Engineer: The target is an HxlR family transcriptional regulator from Micromonospora: MSPALRLPVTLADRAACTATDILRRVGEKWSVLILAVLDERPYGFNELDRTIHGLSRRILTRTLRTLESDGLISREQTPERVEYALTDLGRSLLPLVIAVGEWAVEHASDIEQARARMRRPAGSPR

The starting nanobody, numbered sequentially along its chain, is: QVQLQESGGGLVQAGGSLRLSCAASGSISRYYSMGWYRQAPGKEREQVAGITSRGRTKYADSVKGRFTISRDNDTVYLQMNSLKPEDTAVYYCAAALVVWGIIIEALDYWGQGTQVTVSS

Predicted structure:
């Protein structure tokens, strides 16, 4: 009788929206690279720019703002510089994001083989 | 800043064993992959074995079944069994931040190398 004992659960609906937004955001290459670099220590903007090759300043700025707004990194202004650091939330998320990517790297050849099979004409020799 | 130091190299007869160790002089992120490379005289440096932060290993074909890489936090080991004269080389420890298969080369670390000599 209770809809809450079936699906969907009302709390799950709100959590699912937040979850998909976060997963979309940290599934981006630049987000995960920035989080991983910050795991070691805090970095300034120019340090991050020099450390991650191929990342434009515009994308770096946008990505840092997004990660900060999600609470995954913090921004601190000091008299000498602005620094970015992982928050406790970001540090708790990072190992999960890395694990998903490692799975994808491990299975990349299996995935590519599956993609190639879908492109081949029917009845191709083995 | 952080220095990697290899140990355990030396002279051994063919068929023998050696265990290489590599320790960091400071703290590195737990997400670094670590590995061993070797360079024989007159040859290009080649990766011998690697181990990711989550423990996945990779080996060069020439050493599969004979060498085993393992790690304990910031220390990585290479157990080398059934050694052959062809394994003679300087062995280098390396650590690199590898994220989704992407190496952030500005943050890699290399050791000074340790000599392994296998006599026939």
């Amino acid at each position: 009788m209770s809809p809450a004992l079936r699906l969907p659960v009302t709390l799950a609906d709100r959590a699912a929206c937040t979850a998909t937004d976060i997963l979309r955001r940290v599934g981006e290459k630049w987000s995960v690279l920035i989080l991983a670099v910050l795991d070691e220590r805090p970095y300034g903007f120019n340090e991050l720019d020099r450390t991650i090759h191929g990342l434009s300043r515009r994308i770096l700025t946008r990505t840092l703002r997004t990660l900060e707004s999600d609470g995954l990194i913090s921004r601190e202004q000091t008299p000498e510089r602005v620094e970015y650091a992982l928050t406790d939330l970001g540090r708790s998320l990072l190992p999960l994001v890395i694990a998903v990517g490692e799975w994808a790297v491990e299975h990349a050849s299996d995935i590519e083989q599956a993609r190639a099979r879908m492109r081949r004409p029917a009845g191709s020799p083995r | 800043q952080v220095q990697l130091q290899e140990s355990g190299g030396g002279l051994v007869q063919a068929g023998g064993s050696l265990r290489l160790s590599c320790a960091a002089s400071g703290s590195i992120s737990r997400y670094y992959s670590m590995g061993w490379y070797r360079q024989a005289p007159g040859k290009e440096r080649e990766q011998v074995a690697g181990i990711t932060s989550r423990g996945r290993t990779k080996y060069a074909d020439s050493v599969k079944g004979r060498f085993t890489i393992s790690r304990d936090n910031d220390t990585v080991y290479l157990q080398m069994n059934s050694l052959k004269p062809e394994d003679t080389a300087v062995y280098y420890c390396a650590a690199a931040l590898v994220v989704w298969g992407i190496i952030i080369e500005a943050l890699d670390y290399w050791g000074q190398g340790t000599q392994v000599t296998v006599s026939s």

Analyst: Every structure and change in binding described here is computed, not measured.

Engineer: What does D108S do in the binder's CDR3?

Analyst: It is expected to enhance affinity, so this mutant becomes the parent, the best design so far. Neither aspartate nor serine holds a steady contact with the target, which suggests an indirect effect. Elsewhere, binder Arg30 gains a salt bridge to target Asp39 and a hydrogen bond to the backbone of target Arg91, while binder Tyr109 loses its hydrogen bond to target Glu40. Removing a negative charge may suit a surface with these acidic residues.

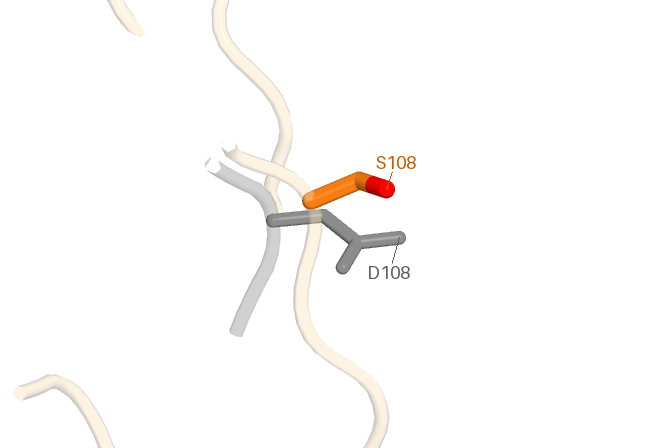
D108S, with the old side chain gray and the new one orange; target residues, blue in these close-ups, are too distant to appear here. Only one of the repeated predictions is pictured each time, with dashes for its possible hydrogen bonds; only those that persist from model to model count as bonds in the text.

Engineer: How does I104T/L107F in CDR3 compare?

Analyst: The pair is predicted to be strongly deleterious. In the parent, Ile104 rests against target Leu33 and Thr51, and Leu107 against target Val37 and Thr51. The mutant cannot be placed on the target with confidence. Threonine brings a hydroxyl to a largely nonpolar patch and phenylalanine brings a rigid ring, but their effects cannot be separated.

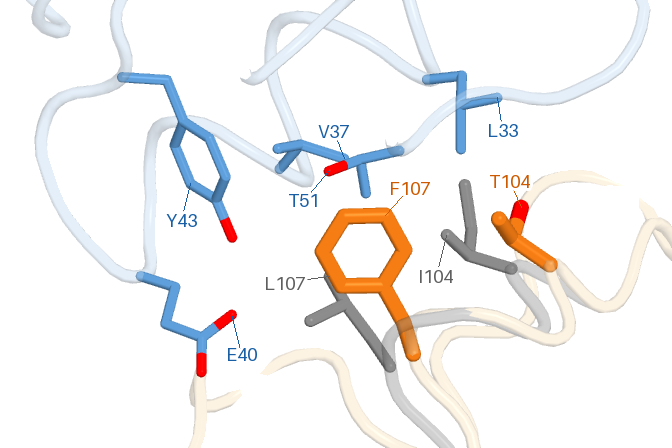
I104T/L107F with target Leu33, Val37, Glu40, Tyr43 and Thr51.

Engineer: And A106H, in the same loop?

Analyst: That replacement is expected to reduce affinity. Histidine lies against target Thr51 just as alanine does, but binder Ile102 loses touch with target Leu33. The larger side chain may nudge the loop out of position without adding anything useful.

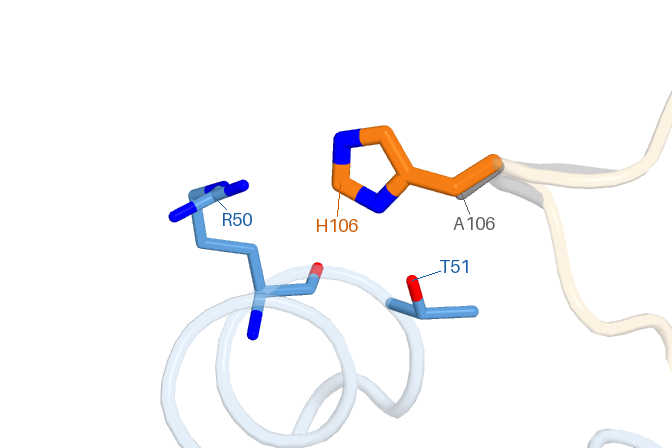
A106H beside target Arg50 and Thr51.

Engineer: What about R56H/G101V, in CDR2 and CDR3 respectively?

Analyst: Together they are expected to reduce affinity sharply, and no reliable binding mode emerges. Binder Arg56 leans on target Glu106 and forms a salt bridge with it, which the shorter, mostly uncharged histidine would struggle to keep. Binder Gly101 only grazes target Val105, but valine there could crowd the interface or restrict the loop's backbone. Either replacement could be responsible.

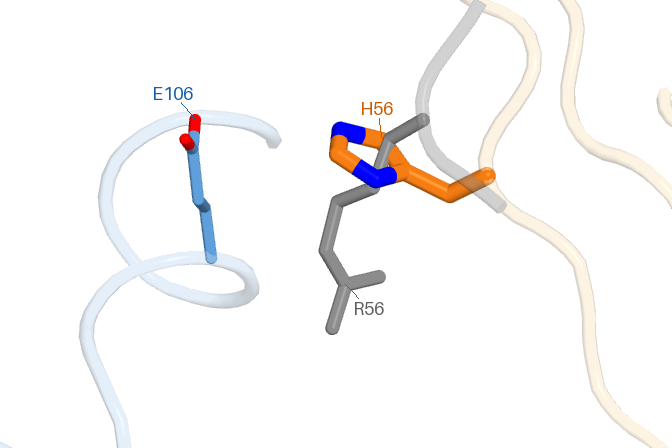
The R56H replacement with target Glu106.

Engineer: What happens with I102R in CDR3?

Analyst: It is predicted to be deleterious. Isoleucine sits against target Lys29 and Leu33. Arginine keeps the Leu33 contact but brings its positive charge close to that of Lys29. Repulsion is the likely cost: a lysine's hydrocarbon stem can be a good partner for a nonpolar side chain, while its tip disfavors another cation.

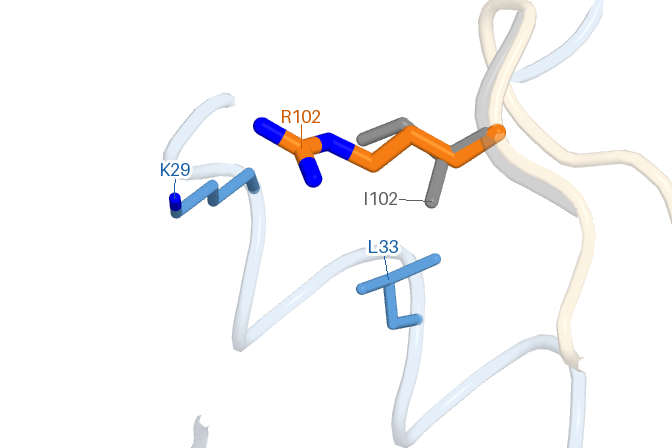
I102R next to target Lys29 and Leu33.

Engineer: How does L97F, early in CDR3, fare?

Analyst: This one is predicted to be beneficial and becomes the parent. Leucine contacts target Ala36 and Val37, whereas phenylalanine contacts Ala36 and Glu40. The broad ring may cover this helical surface better.

CDR1 also adjusts. Binder Ser29 moves its hydrogen bond from target Asp39 to Glu40. Binder Tyr31 gains packing against target Ala36 and a hydrogen bond to Asp39, while leaving Leu94, and binder Arg30 lets go of the target Arg91 backbone. Some of the benefit may come from that rearrangement.

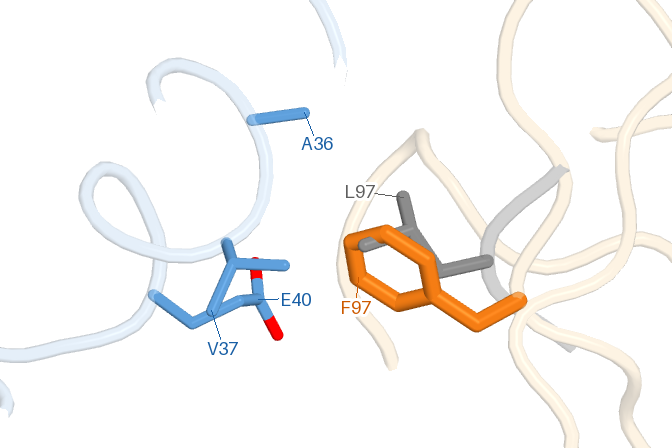
L97F with target Ala36, Val37 and Glu40.

Engineer: What is the prediction for I104V/A106G?

Analyst: The pair is expected to enhance affinity, and both replacements carry forward into the new parent. Ile104 and Ala106 each rest against target Thr51. In the mutant, Val104 reaches target Ile52 as well, and Gly106 makes a backbone-to-backbone hydrogen bond with Thr51. Binder Glu105 now lies against target His53 and hydrogen-bonds to it, and binder Phe97 picks up target Val37. Smaller residues seem to let CDR3 settle closer to the target, though neither can be credited alone.

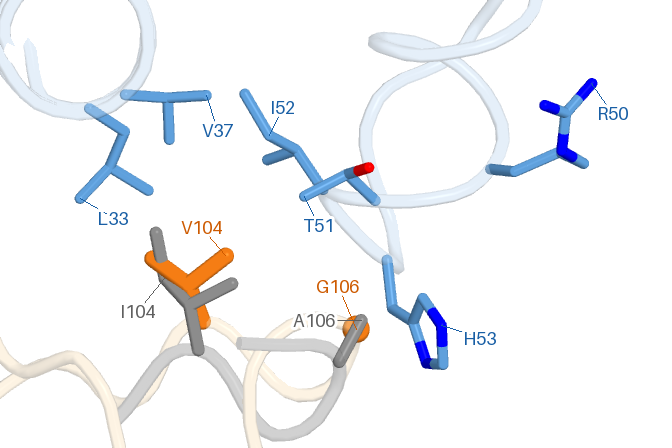
I104V/A106G with target Leu33, Val37, Arg50, Thr51, Ile52 and His53.

Engineer: Where does Y32L/V99T, spanning CDR1 and CDR3, lead?

Analyst: To a mutant predicted to be highly deleterious, with no dependable position on the target. Binder Tyr32 only brushes target Glu40, while binder Val99 nestles against target Val32, Leu33 and Ala36. Threonine has nearly valine's shape, but its hydroxyl would be costly to bury among those nonpolar residues. That is a plausible cause, although losing the tyrosine may matter too.

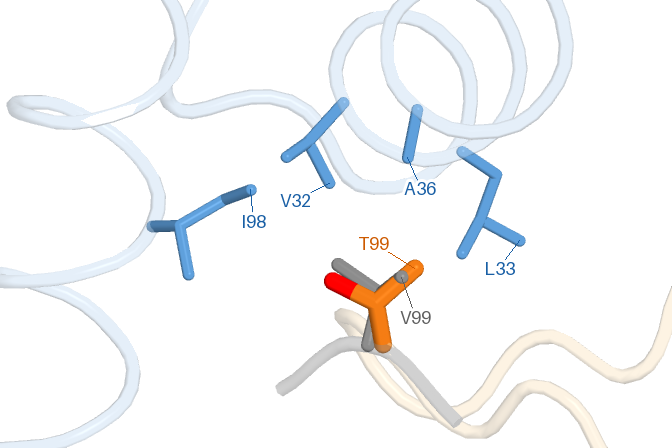
V99T, overlaid on the parent's pose, with target Val32, Leu33, Ala36 and Ile98.

Engineer: And W100F/G106H, both in CDR3?

Analyst: A large reduction in affinity is expected, and the mutant's placement is uncertain. Binder Trp100 fits against target Gly27, Val32, Val97 and Gly101 and hydrogen-bonds to the Val97 backbone. Phenylalanine is smaller and lacks the indole NH that can donate such a bond. Histidine, meanwhile, adds bulk where binder Gly106 meets the backbone of target Thr51. Histidine there is already unfavorable in an earlier parent, so the loss cannot be assigned to W100F alone.

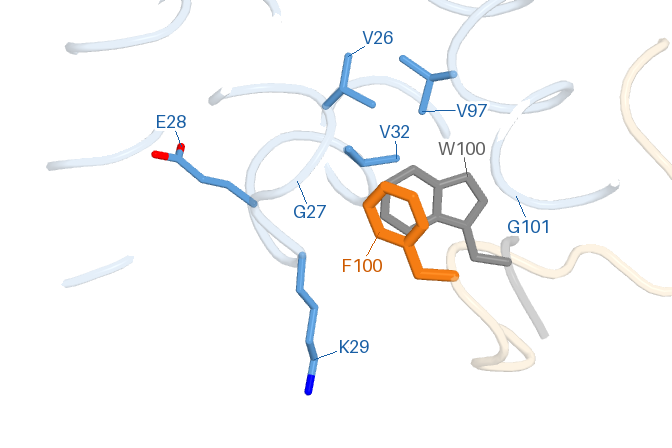
W100F among target Val26, Gly27, Glu28, Lys29, Val32, Val97 and Gly101.

Engineer: What does R56M/G106W give?

Analyst: It is predicted to be severely deleterious, with no convincing arrangement of the complex. In this parent, binder Arg56 has no lasting target contact, while Gly106 has its backbone hydrogen bond to target Thr51. A tryptophan obstructing that close approach is therefore the likelier explanation, but a contribution from the methionine is not excluded.

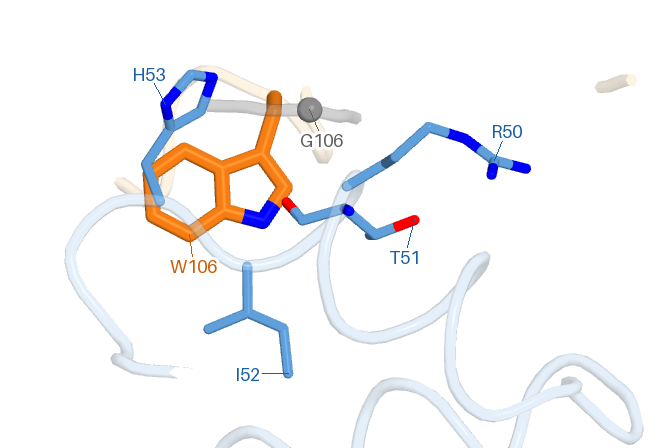
G106W with target Arg50, Thr51, Ile52 and His53.

Engineer: How about V104L by itself?

Analyst: Leucine is expected to reduce affinity. It contacts target Leu33 in place of valine's partners, Thr51 and Ile52. Binder Glu105 also loses its packing and hydrogen bond with target His53, and binder Gly106 its backbone bond with Thr51. A salt bridge from binder Arg30 to target Asp39 appears but does not compensate. Both side chains are hydrophobic, so leucine's greater length and different branching probably displace this stretch of CDR3.

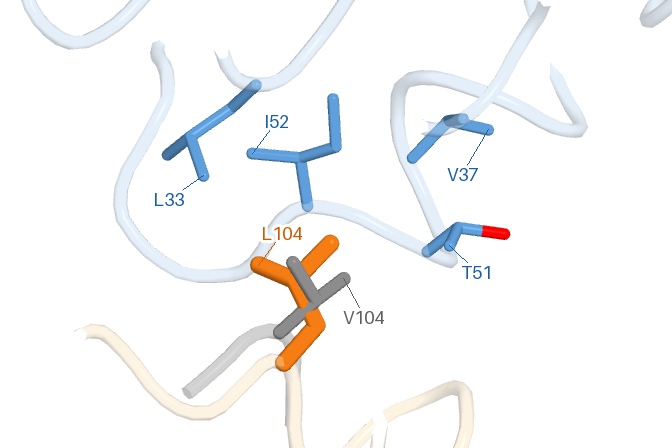
V104L with target Leu33, Val37, Thr51 and Ile52.

Engineer: What is the effect of L107D in CDR3?

Analyst: It is expected to reduce affinity greatly. Leu107 lies against target Thr51, and with aspartate there the nanobody finds no trustworthy binding position. The likely reason is that a nonpolar contact gives way to a carboxylate, which is costly to shield from water without a suitable partner.

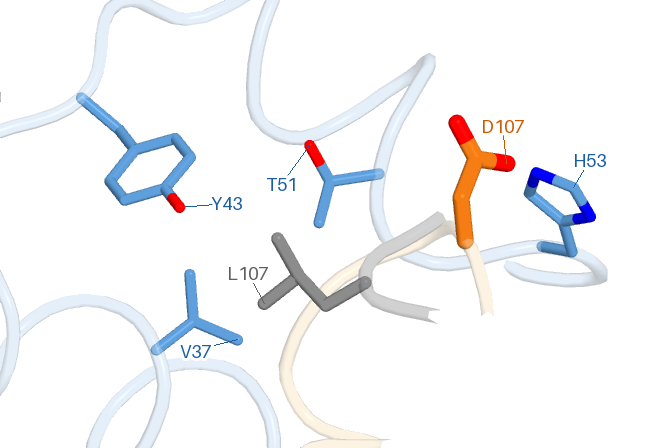
L107D, overlaid on the parent's pose, with target Val37, Tyr43, Thr51 and His53.

Engineer: And G106P?

Analyst: Proline is predicted to be strongly deleterious. It does touch target Thr51 and His53, but the backbone hydrogen bond to Thr51 disappears, as do binder Glu105's interactions with His53. Proline has no backbone NH to donate and restricts the loop's shape, either of which could explain this. Its new packing seems a poor substitute for what glycine allows.

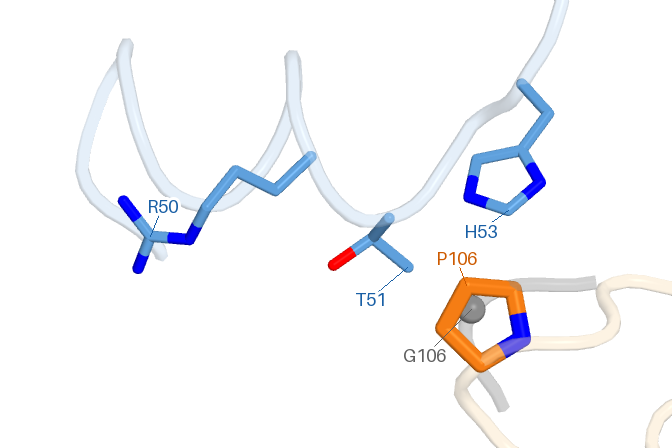
G106P beside target Arg50, Thr51 and His53.

Engineer: What does Y31L do in CDR1?

Analyst: The replacement is expected to reduce affinity. Tyrosine spans target Ala36, Asp39 and Ile98 and hydrogen-bonds to Asp39, whereas leucine retains only Ile98. This mixed surface appears to suit a side chain with both a broad nonpolar face and a polar tip.

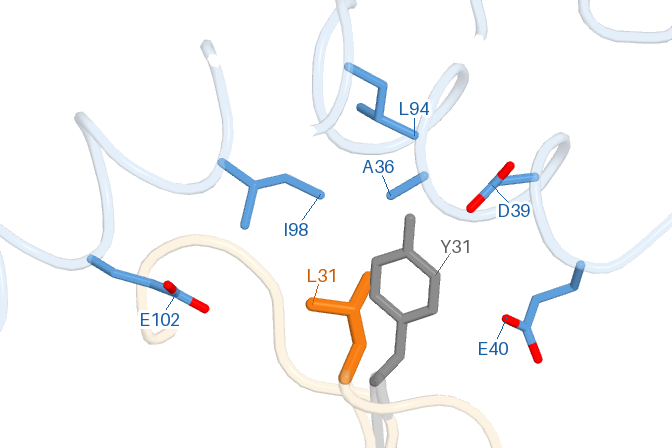
Y31L with target Ala36, Asp39, Glu40, Leu94, Ile98 and Glu102.

Engineer: How does V99W/V104S compare with the parent?

Analyst: It is predicted to be very deleterious, and no credible binding mode remains. Tryptophan may be too large for the place binder Val99 occupies against target Val32, Leu33 and Ala36. Serine offers little of the nonpolar surface that binder Val104 presents to target Thr51 and Ile52. Their shares of the loss are unknown.

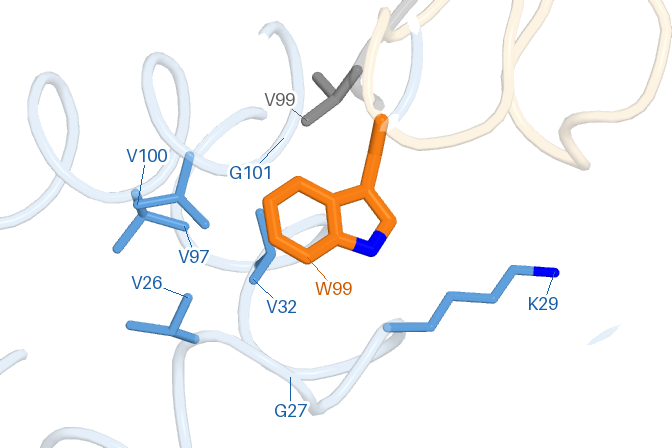
V99W with target Val26, Gly27, Lys29, Val32, Val97, Val100 and Gly101.

Engineer: And R54L in CDR2?

Analyst: That is predicted to be neutral, and the parent stays. Arg54 forms a salt bridge with target Glu102 in the starting design but hardly reaches it in this parent, so there seems little to lose. Leucine makes no steady target contact. Binder Arg30 gains a salt bridge to target Asp39, with no clear net benefit.

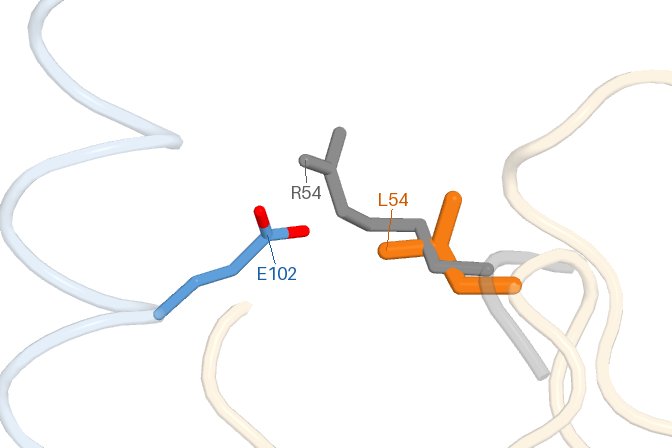
R54L with target Glu102.

Engineer: Which design comes out best overall?

Analyst: The one carrying L97F/I104V/A106G/D108S. It is expected to enhance affinity greatly over the starting nanobody, although its modelled interface is only moderately confident. Its sequence is: QVQLQESGGGLVQAGGSLRLSCAASGSISRYYSMGWYRQAPGKEREQVAGITSRGRTKYADSVKGRFTISRDNDTVYLQMNSLKPEDTAVYYCAAAFVVWGIIVEGLSYWGQGTQVTVSS

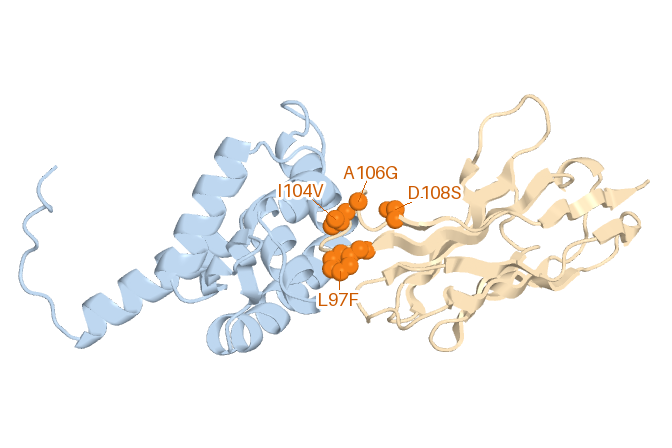
The final complex, with the target pale blue, the binder pale orange and the side chains that differ from the start as orange spheres.

Engineer: What does this target want from a binder?

Analyst: The predictions favor a largely nonpolar CDR3 against the target's helices. Binder Phe97 covers target Ala36, Val37 and Glu40, and Ile102 supplies an uncharged partner for target Lys29 and Leu33. Compact Val99 and large, hydrogen-bonding Trp100 look worth keeping, though the evidence for each comes from paired replacements.

Along target Thr51 to His53, they favor a close fit: valine at binder position 104, glycine at 106 for backbone hydrogen bonding, Glu105 facing His53, and nonpolar Leu107. In CDR1, Tyr31 offers both packing and a hydrogen bond to target Asp39, with Ser29 bonding to target Glu40. Away from direct contact, serine is preferred to aspartate at binder position 108.

They disfavor arginine at binder position 102, aspartate at 107, leucine at 31 or 104, and proline or bulky residues at 106. Small polar side chains at 99 and 104 are also suspect, though they appear only alongside other replacements.